The target is a DUF2007 domain-containing protein from unclassified Acidobacteriota.

Target sequence: MISAIVYRTWSDLEAQLIKGLLEFYGIPVRLSTDISHMLYPFTVDGLGETRILVPREAEDEAQDIIAGHQSPTGHLDA

Starting antibody Fv: VH: QVQLQESGPGLVKPSQTLSLTCSFSGFLLSLTGPGAGWIRQPSGKGLEWLAHILALDFTSYNPSLKSRLTISKDTSKNQVSLKITSVTAADTAVYFCARLMDRRAAFGSWGQGTLVTVSS VL: DIQMTQSTSSLSASVGDRVTITCRASQSVRSSLNWYQQKPGKAVKLLIYWASSLQSGVPSRFSGSGSGTDYTLTISSLQQEDFATYFCQQSRSSHWTFGQGTKLEIK

Predicted starting complex, target first:
């Protein structure tokens, strides 16, 4: 499967929220986290970031969904 | 047996706020459930989607009505509500609520609708 | 936003006929296309979701097809209870739209 990244976050909770939103539309979602940079848990640059991946053919649709919904904790950005 | 019942004011004067409530029976609204939405139909015309509220209270609104719309979910009352501010005669329609189906992005169960007339 | 066009507003047919209702999107909706049936005095009923998937409890004479911008609802053998107005609706992303509706009248 060819995948595209549609969202990035440092929050596992936010990653699960976006995953659930996309799955409501029937888009398959995979989460990928680069844990090799977990040596310094107090830094945010490049360490522990979760990438939200969808099939490439659903990239534009997923981006539109994320951009067009308001979350209970704030506005979502693609 | 899932049932939805719309409740509204019937008659509203221009410039006022229209408040609608959808009460569910045979189904419990939850934070993580698939959610619900509102659709309207002016007399003799087609259906117009207004808003929906999904799991975890994600919301989306029809951009043609912009910031006039507010949708909310109250799980303690098993209700979904819609407010439309600054109403005009163009807001006269039958208003439907409908339950969303998980993973399908479709309105699976609909109420019978309630007529709202905006009279100048 | 995506406009949905049902070019035929009214269609007449006889019981037993094969009926096709069409729906066109202004841009691809990638099979995120639903069909609904509206009858006076009854709640609107979901027939088809994802362009071709039959909703539970809907008779098998109903079917959906299409992809991209062009979609159809087919009733393989029209029954008396199928007299209704039929709407398509796209749910591709956050802003949803309906077609204008096609009223099916039985001769």
């Amino acid at each position: 499967m060819i995948s595209a990244i549609v969202y990035r976050t440092w929050s596992d909770l936010e990653a699960q929220l976006i995953k659930g939103l996309l799955e409501f539309y029937g888009i398959p979602v995979r989460l990928s986290t680069d844990i090799s940079h977990m040596l310094y848990p107090f830094t945010v640059d490049g360490l522990g970031e979760t990438r939200i991946l969808v099939p490439r053919e659903a990239e534009d649709e997923a981006q539109d969904i994320i951009a067009g919904h308001q979350s209970p904790t704030g506005h979502l950005d693609a | 047996q899932v049932q939805l019942q719309e409740s509204g004011p019937g008659l509203v004067k221009p410039s006022q706020t229209l408040s609608l409530t959808c009460s569910f029976s045979g189904f419990l609204l939850s934070l993580t459930g698939p959610g619900a939405g509102w659709i309207r139909q002016p007399s003799g015309k087609g259906l117009e989607w207004l808003a929906h509220i999904l799991a975890l209270d994600f919301t989306s609104y029809n951009p043609s009505l912009k910031s006039r719309l507010t949708i909310s979910k109250d799980t303690s009352k098993n209700q979904v509500s819609l407010k439309i501010t600054s109403v005009t005669a163009a807001d006269t329609a039958v208003y439907f609520c409908a339950r969303l189906m998980d993973r399908r992005a479709a309105f699976g169960s609909w109420g019978q609708g309630t007529l709202v007339t905006v009279s100048s | 936003d995506i406009q949905m066009t049902q070019s035929t507003s009214s269609l007449s047919a006889s019981v037993g006929d094969r009926v096709t209702i069409t729906c066109r999107a202004s841009q691809s909706v990638r099979s995120s296309l639903n069909w609904y049936q509206q009858k006076p005095g009854k709640a609107v009923k979901l027939l088809i979701y994802w362009a071709s998937s039959l909703q539970s409890g809907v008779p098998s004479r109903f079917s959906g097809s299409g992809s991209g911008t062009d979609y159809t609802l087919t009733i393989s053998s029209l029954q008396q209870e199928d007299f209704a107005t039929y709407f398509c609706q796209q749910s591709r992303s956050s802003h949803w739209t309906f077609g204008q509706g096609t009223k099916l009248e039985i001769k």

All structures and binding effects described here are computed predictions, and none is a laboratory measurement.

## Trial 1: L:S94T

We begin with the replacement L:S94T, which is predicted to weaken binding. H: and L: mark the antibody's heavy and light chains, unprefixed residues belong to the target, and each chain is numbered sequentially.

L:Ser94, in CDR-L3, rests against Gly68 and His69, where a target helix ends. Threonine keeps both contacts and reaches Ile65. Elsewhere, H:His52 gains a hydrogen bond to Tyr25, while H:Arg103 loses its backbone bond to Phe24. The extra methyl group may shift the fit. The starting design remains our baseline, the best design so far.

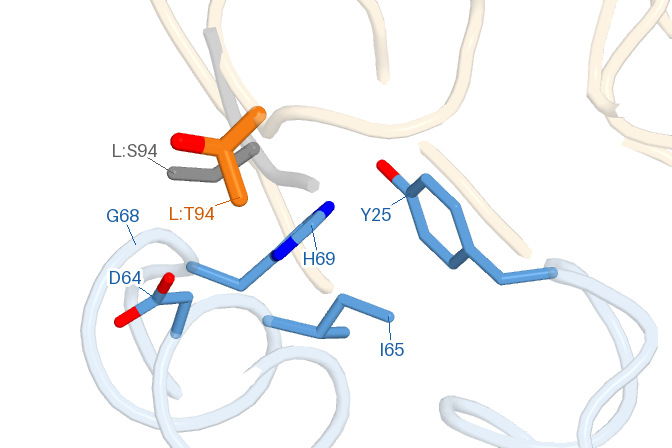
L:S94T, with the old side chain in gray, the new one in orange, and target Tyr25, Asp64, Ile65, Gly68 and His69 in blue. Throughout, dashed lines are the polar contacts of just the one model drawn; some don't hold up in repeat predictions, and the text doesn't count them.

## Trial 2: H:L54S

In CDR-H2, H:L54S gives a predicted loss. H:Leu54 lies against the ring of Phe24, and serine still touches it, but a small polar side chain probably covers that aromatic surface less well. H:His52 gains a hydrogen bond to Tyr25 and H:Phe58 reaches Ile18, while H:Arg103 loses its backbone bond to Phe24 and L:Arg30 its packing against Glu57. We keep leucine.

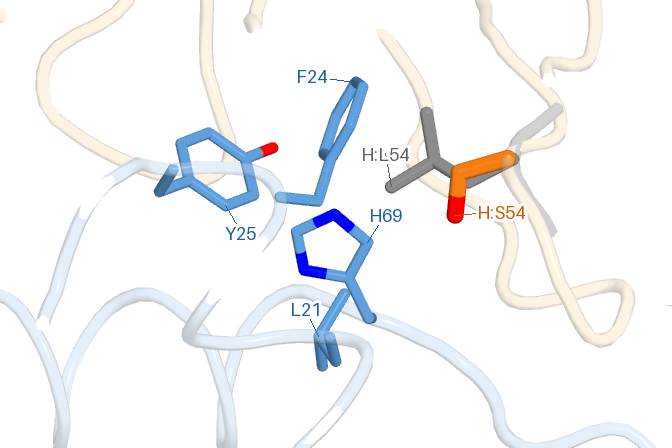
H:L54S beside target Leu21, Phe24, Tyr25 and His69.

## Trial 3: H:L54K

At the same position, H:L54K brings a large predicted loss. The complex cannot be modelled reliably, so we have no new contacts to compare with leucine's contact on Phe24. Burying a charge against that ring could be costly. Taken with serine, this suggests that the position needs a hydrophobic side chain, and leucine stays.

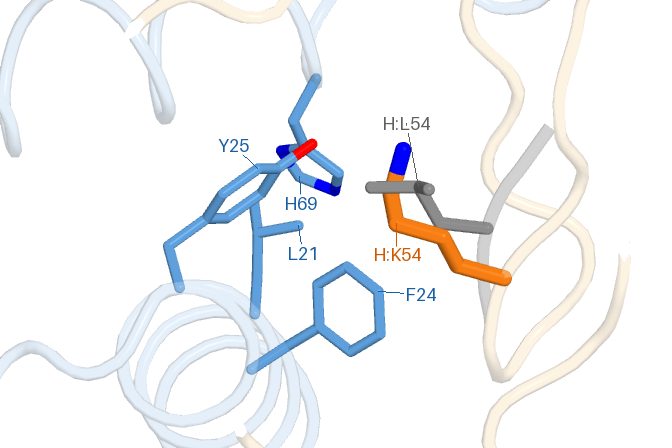
H:L54K, shown with target Leu21, Phe24, Tyr25 and His69.

## Trial 4: H:L56Y

Further along CDR-H2, H:L56Y is predicted to strengthen binding. Both leucine and tyrosine lean on Leu17, in a target helix, and H:Pro34 now meets Phe24. The broad aromatic ring may cover Leu17 better, although the unchanged partner leaves the reason uncertain. We carry H:Tyr56 forward in the new baseline.

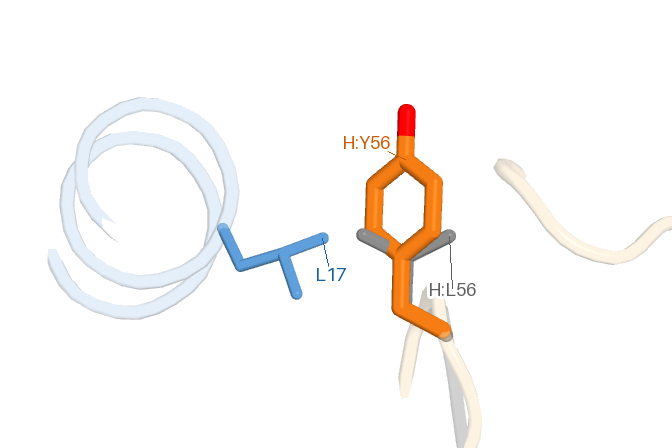
H:L56Y next to target Leu17.

## Trial 5: L:R92S

L:R92S, in CDR-L3, leaves predicted binding about the same. The arginine lies along Glu61 and forms a salt bridge with Asp64, whereas serine only grazes Glu61 and Ile65. A salt bridge can be worth little when water solvates the separated charges well, and that may be the case here. The baseline keeps arginine.

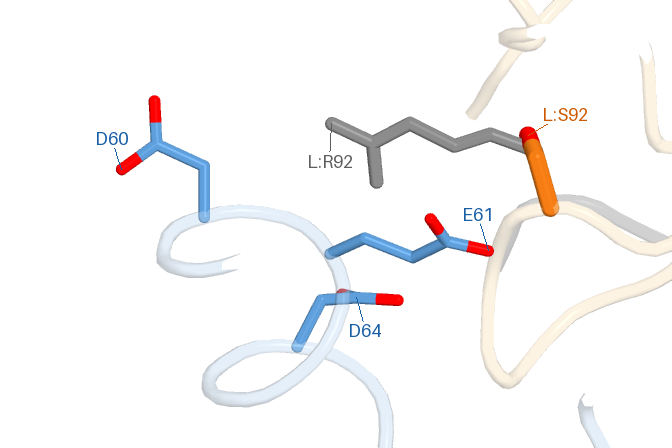
L:R92S with target Asp60, Glu61 and Asp64.

## Trial 6: L:S94L

With L:S94L we see a predicted loss. In this baseline serine contacts Gly68, and leucine extends to Asp64 and Ile65 as well. But look at the heavy chain: H:Pro34 leaves Phe24, H:His52 loses its hydrogen bond to His69, and H:Arg103 loses its backbone bond to Phe24. As with threonine, added bulk seems to gain local contact at the expense of the wider fit. We set it aside.

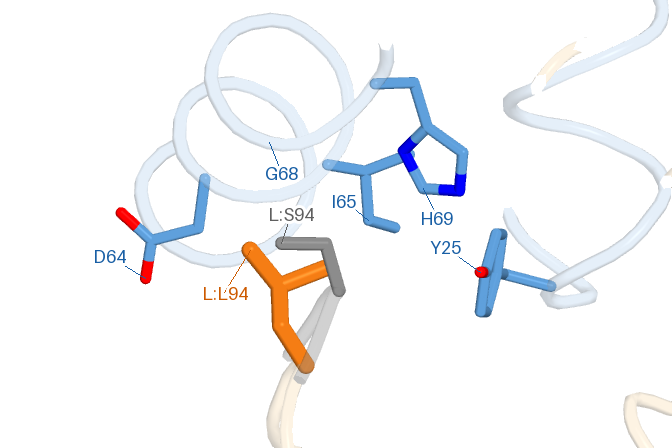
L:S94L among target Tyr25, Asp64, Ile65, Gly68 and His69.

## Trial 7: H:T59Y

Predicted binding is essentially unchanged by H:T59Y. This CDR-H2 position makes a backbone-to-backbone hydrogen bond with Gln70, which survives the replacement. Tyrosine adds packing against Gln70, and L:Ser94 gains a hydrogen bond to the Gly68 backbone. Neither addition brings an evident benefit, so threonine remains.

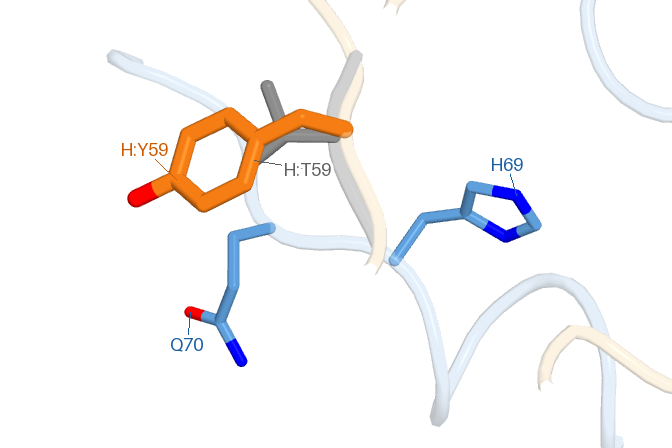
H:T59Y alongside target His69 and Gln70.

## Trial 8: H:A105V

In CDR-H3, H:A105V is predicted to be neutral. Valine sits against Phe24 and Tyr25, as alanine does, but the surrounding contacts change. H:Leu54 reaches His69, H:Arg103 bonds to the Glu23 backbone, and the L:Ser93 backbone bonds to Tyr25. Meanwhile H:Arg104 loses its backbone bond to Phe24, and L:Trp96 loses its Phe24 packing and Tyr25 hydrogen bond. These changes may roughly cancel, and we keep alanine.

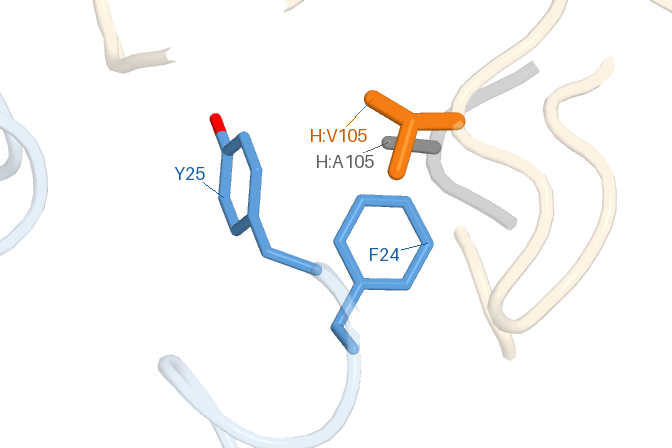
H:A105V beside target Phe24 and Tyr25.

## Trial 9: H:S60H

H:S60H is predicted to weaken binding. This CDR-H2 serine hydrogen-bonds to the Gly68 backbone and touches His69. Histidine instead bonds to Tyr25 and the Ile65 backbone, and presses against Tyr25 and Gly68. The hydrogen bond from H:His52 to His69 disappears, as do the contacts of H:Pro34 with Phe24 and H:Phe58 with Ser71. The ring plausibly disrupts an arrangement around His69 that suits serine, which stays.

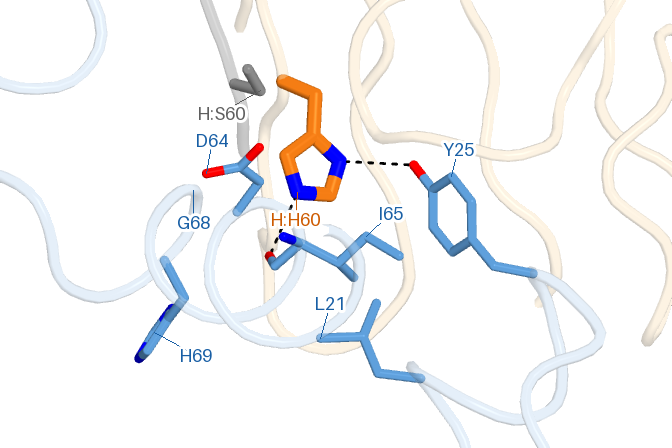
H:S60H with target Leu21, Tyr25, Asp64, Ile65, Gly68 and His69.

## Trial 10: H:F58W

H:F58W makes little difference to predicted binding. H:Phe58, in CDR-H2, already spans Leu17, Leu21, His69, Ser71, Pro72 and Leu76. Tryptophan gives up Pro72, adds Ile18 and Gln70, and hydrogen-bonds to the Leu17 backbone, while H:Pro34 loses touch with Phe24. Either aromatic side chain appears able to cover this patch, and the baseline retains phenylalanine.

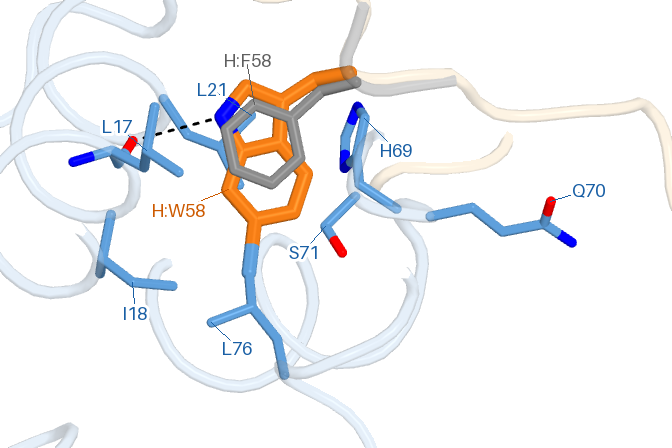
H:F58W among target Leu17, Ile18, Leu21, His69, Gln70, Ser71 and Leu76.

## Trial 11: H:D57N

For H:D57N, the prediction is no appreciable change. The CDR-H2 aspartate only brushes Gln70 and Pro72, and asparagine settles against Pro72. The two side chains are similar in shape, so the negative charge seems to matter little here. We leave aspartate in place.

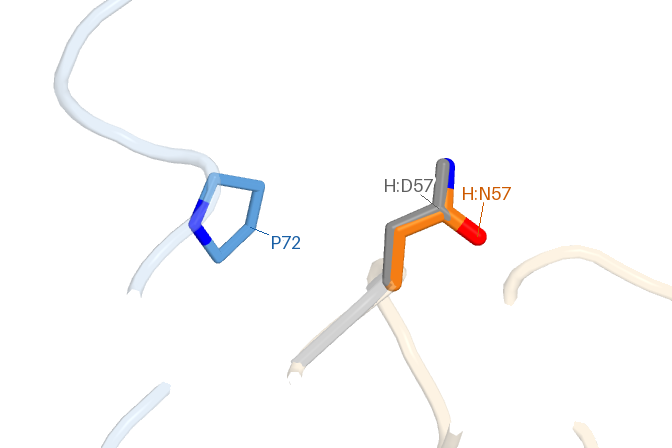
H:D57N next to target Pro72.

## Trial 12: H:L100P

H:L100P, in CDR-H3, produces a predicted gain. Proline contacts Phe24 just as leucine does, and H:Pro34 loses its own contact with that ring, so the contacts do not explain the result. Proline restricts backbone motion and might hold the loop in a suitable shape. It joins H:Tyr56 in the baseline.

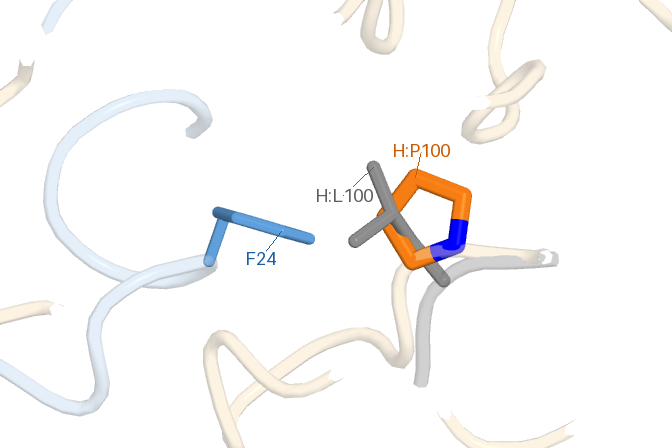
H:L100P beside target Phe24.

## Trial 13: L:S91L

A predicted loss follows from L:S91L. This CDR-L3 serine has only a glancing contact with Tyr25, and leucine merely skims Tyr25 and Glu61. H:Pro34 regains Phe24, and L:Ser94 bonds to the Gly68 backbone, but none of this accounts for a loss. Perhaps leucine crowds the antibody's own loops. Serine stays.

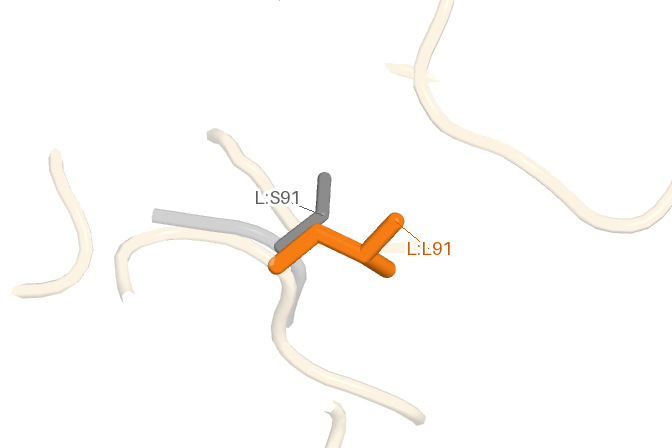
L:S91L, with no target residue close enough to be drawn.

## Trial 14: H:T59N

H:T59N leaves predicted binding level with the baseline. Like tyrosine earlier, asparagine preserves the backbone hydrogen bond to Gln70 and adds packing against that residue. Such different side chains performing alike suggests that this position works mainly through its backbone. We continue with threonine.

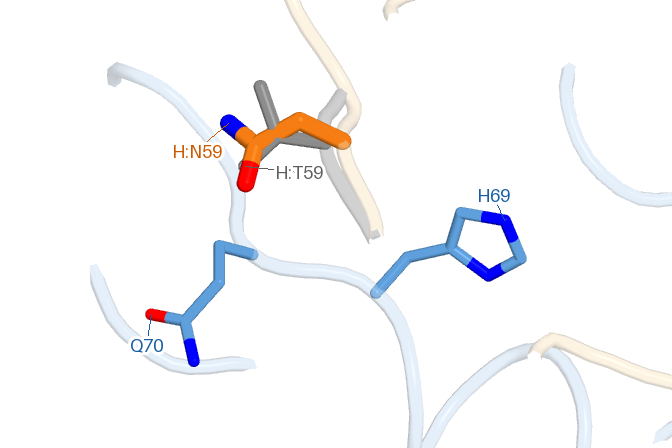
H:T59N alongside target His69 and Gln70.

## Trial 15: L:S94A

L:S94A is predicted to strengthen binding. Alanine rests on Gly68 and His69 as serine does, so no new contact explains it. Recall that threonine and leucine, both larger, give predicted losses. A reasonable inference is that space is tight here, and that alanine fits without the cost of partly burying a hydroxyl group. L:Ala94 enters the baseline.

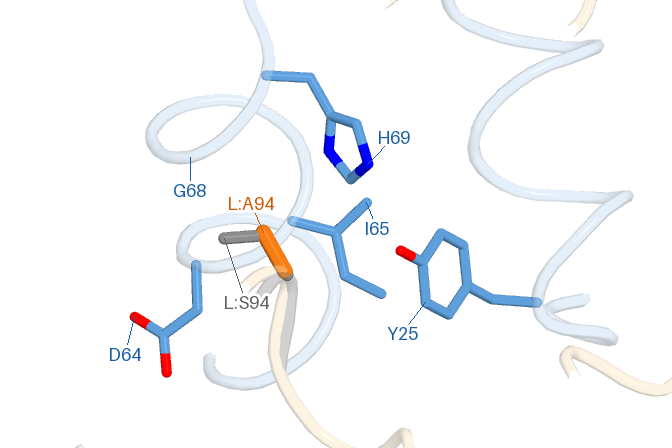
L:S94A among target Tyr25, Asp64, Ile65, Gly68 and His69.

## Trial 16: L:V29I

In CDR-L1, L:V29I has no clear predicted effect. Neither valine nor isoleucine makes a lasting contact with the target, and a conservative replacement at such a position would be expected to do little. The baseline keeps valine.

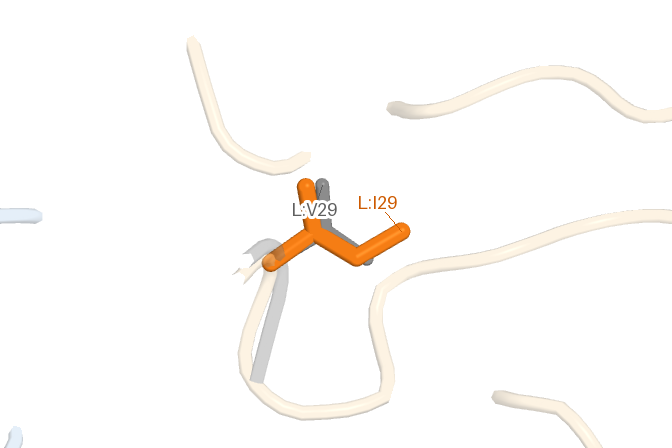
L:V29I, with no target residue near enough to appear.

## Trial 17: L:S93G

L:S93G comes out neutral in the prediction. The CDR-L3 serine scarcely reaches Tyr25, while glycine hydrogen-bonds to it through the backbone, and the L:Ala94 backbone gains a bond to Asp64. In exchange, L:Arg92 loses its salt bridge to Asp64, L:Ser32 its hydrogen bond to Glu61, and H:Ser60 its bond to the Gly68 backbone. A more flexible loop may simply trade comparable interactions. We retain serine.

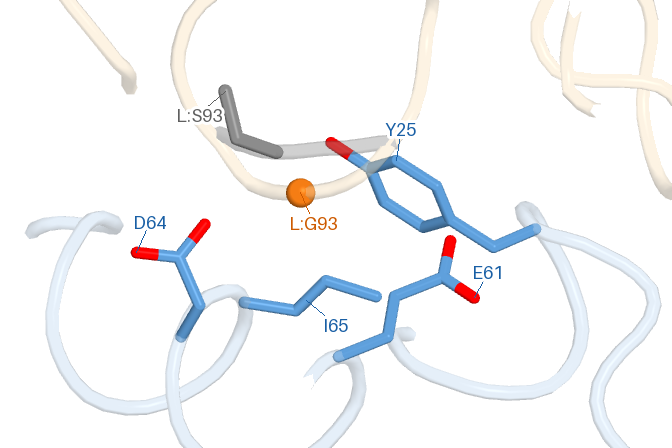
L:S93G with target Tyr25, Glu61, Asp64 and Ile65.

## The resulting design and what the target wants

The best design of the series carries H:L56Y/H:L100P/L:S94A, which together give a large predicted gain over the start.

Its sequence is: VH: QVQLQESGPGLVKPSQTLSLTCSFSGFLLSLTGPGAGWIRQPSGKGLEWLAHILAYDFTSYNPSLKSRLTISKDTSKNQVSLKITSVTAADTAVYFCARPMDRRAAFGSWGQGTLVTVSS VL: DIQMTQSTSSLSASVGDRVTITCRASQSVRSSLNWYQQKPGKAVKLLIYWASSLQSGVPSRFSGSGSGTDYTLTISSLQQEDFATYFCQQSRSAHWTFGQGTKLEIK

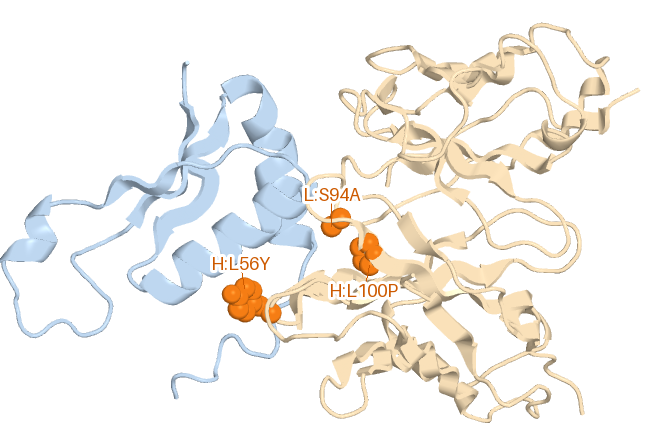
The whole final complex, with the target in pale blue, the antibody in pale orange, and the side chains that differ from the start as orange spheres.

So what do the predictions favor? First, they favor nonpolar cover for target Phe24 and Tyr25. H:Leu54 and H:Pro100 meet Phe24, while H:Ala105 and L:Trp96 meet both rings, and the CDR-H3 backbone from H:Arg103 to H:Ala105 hydrogen-bonds to the Phe24 backbone. Proline is preferred to leucine at H:100, and either alanine or valine serves at H:105.

Second, they favor aromatic side chains near Leu17: tyrosine at H:56, and phenylalanine or tryptophan at H:58, bridging to the target loop around His69. That loop also hydrogen-bonds with H:His52 and the backbone of H:59, whose side chain can vary.

Third, they favor small residues near Gly68 and His69, namely serine at H:60 and alanine at L:94. The light chain also makes polar contacts with Glu57, Glu61 and Asp64, although the L:Arg92 salt bridge appears dispensable.

The predictions argue against polar or charged side chains at H:54, and against added bulk at H:60, L:91 and L:94. At those three positions, the larger side chains tried reach more of the target and are still predicted to weaken binding.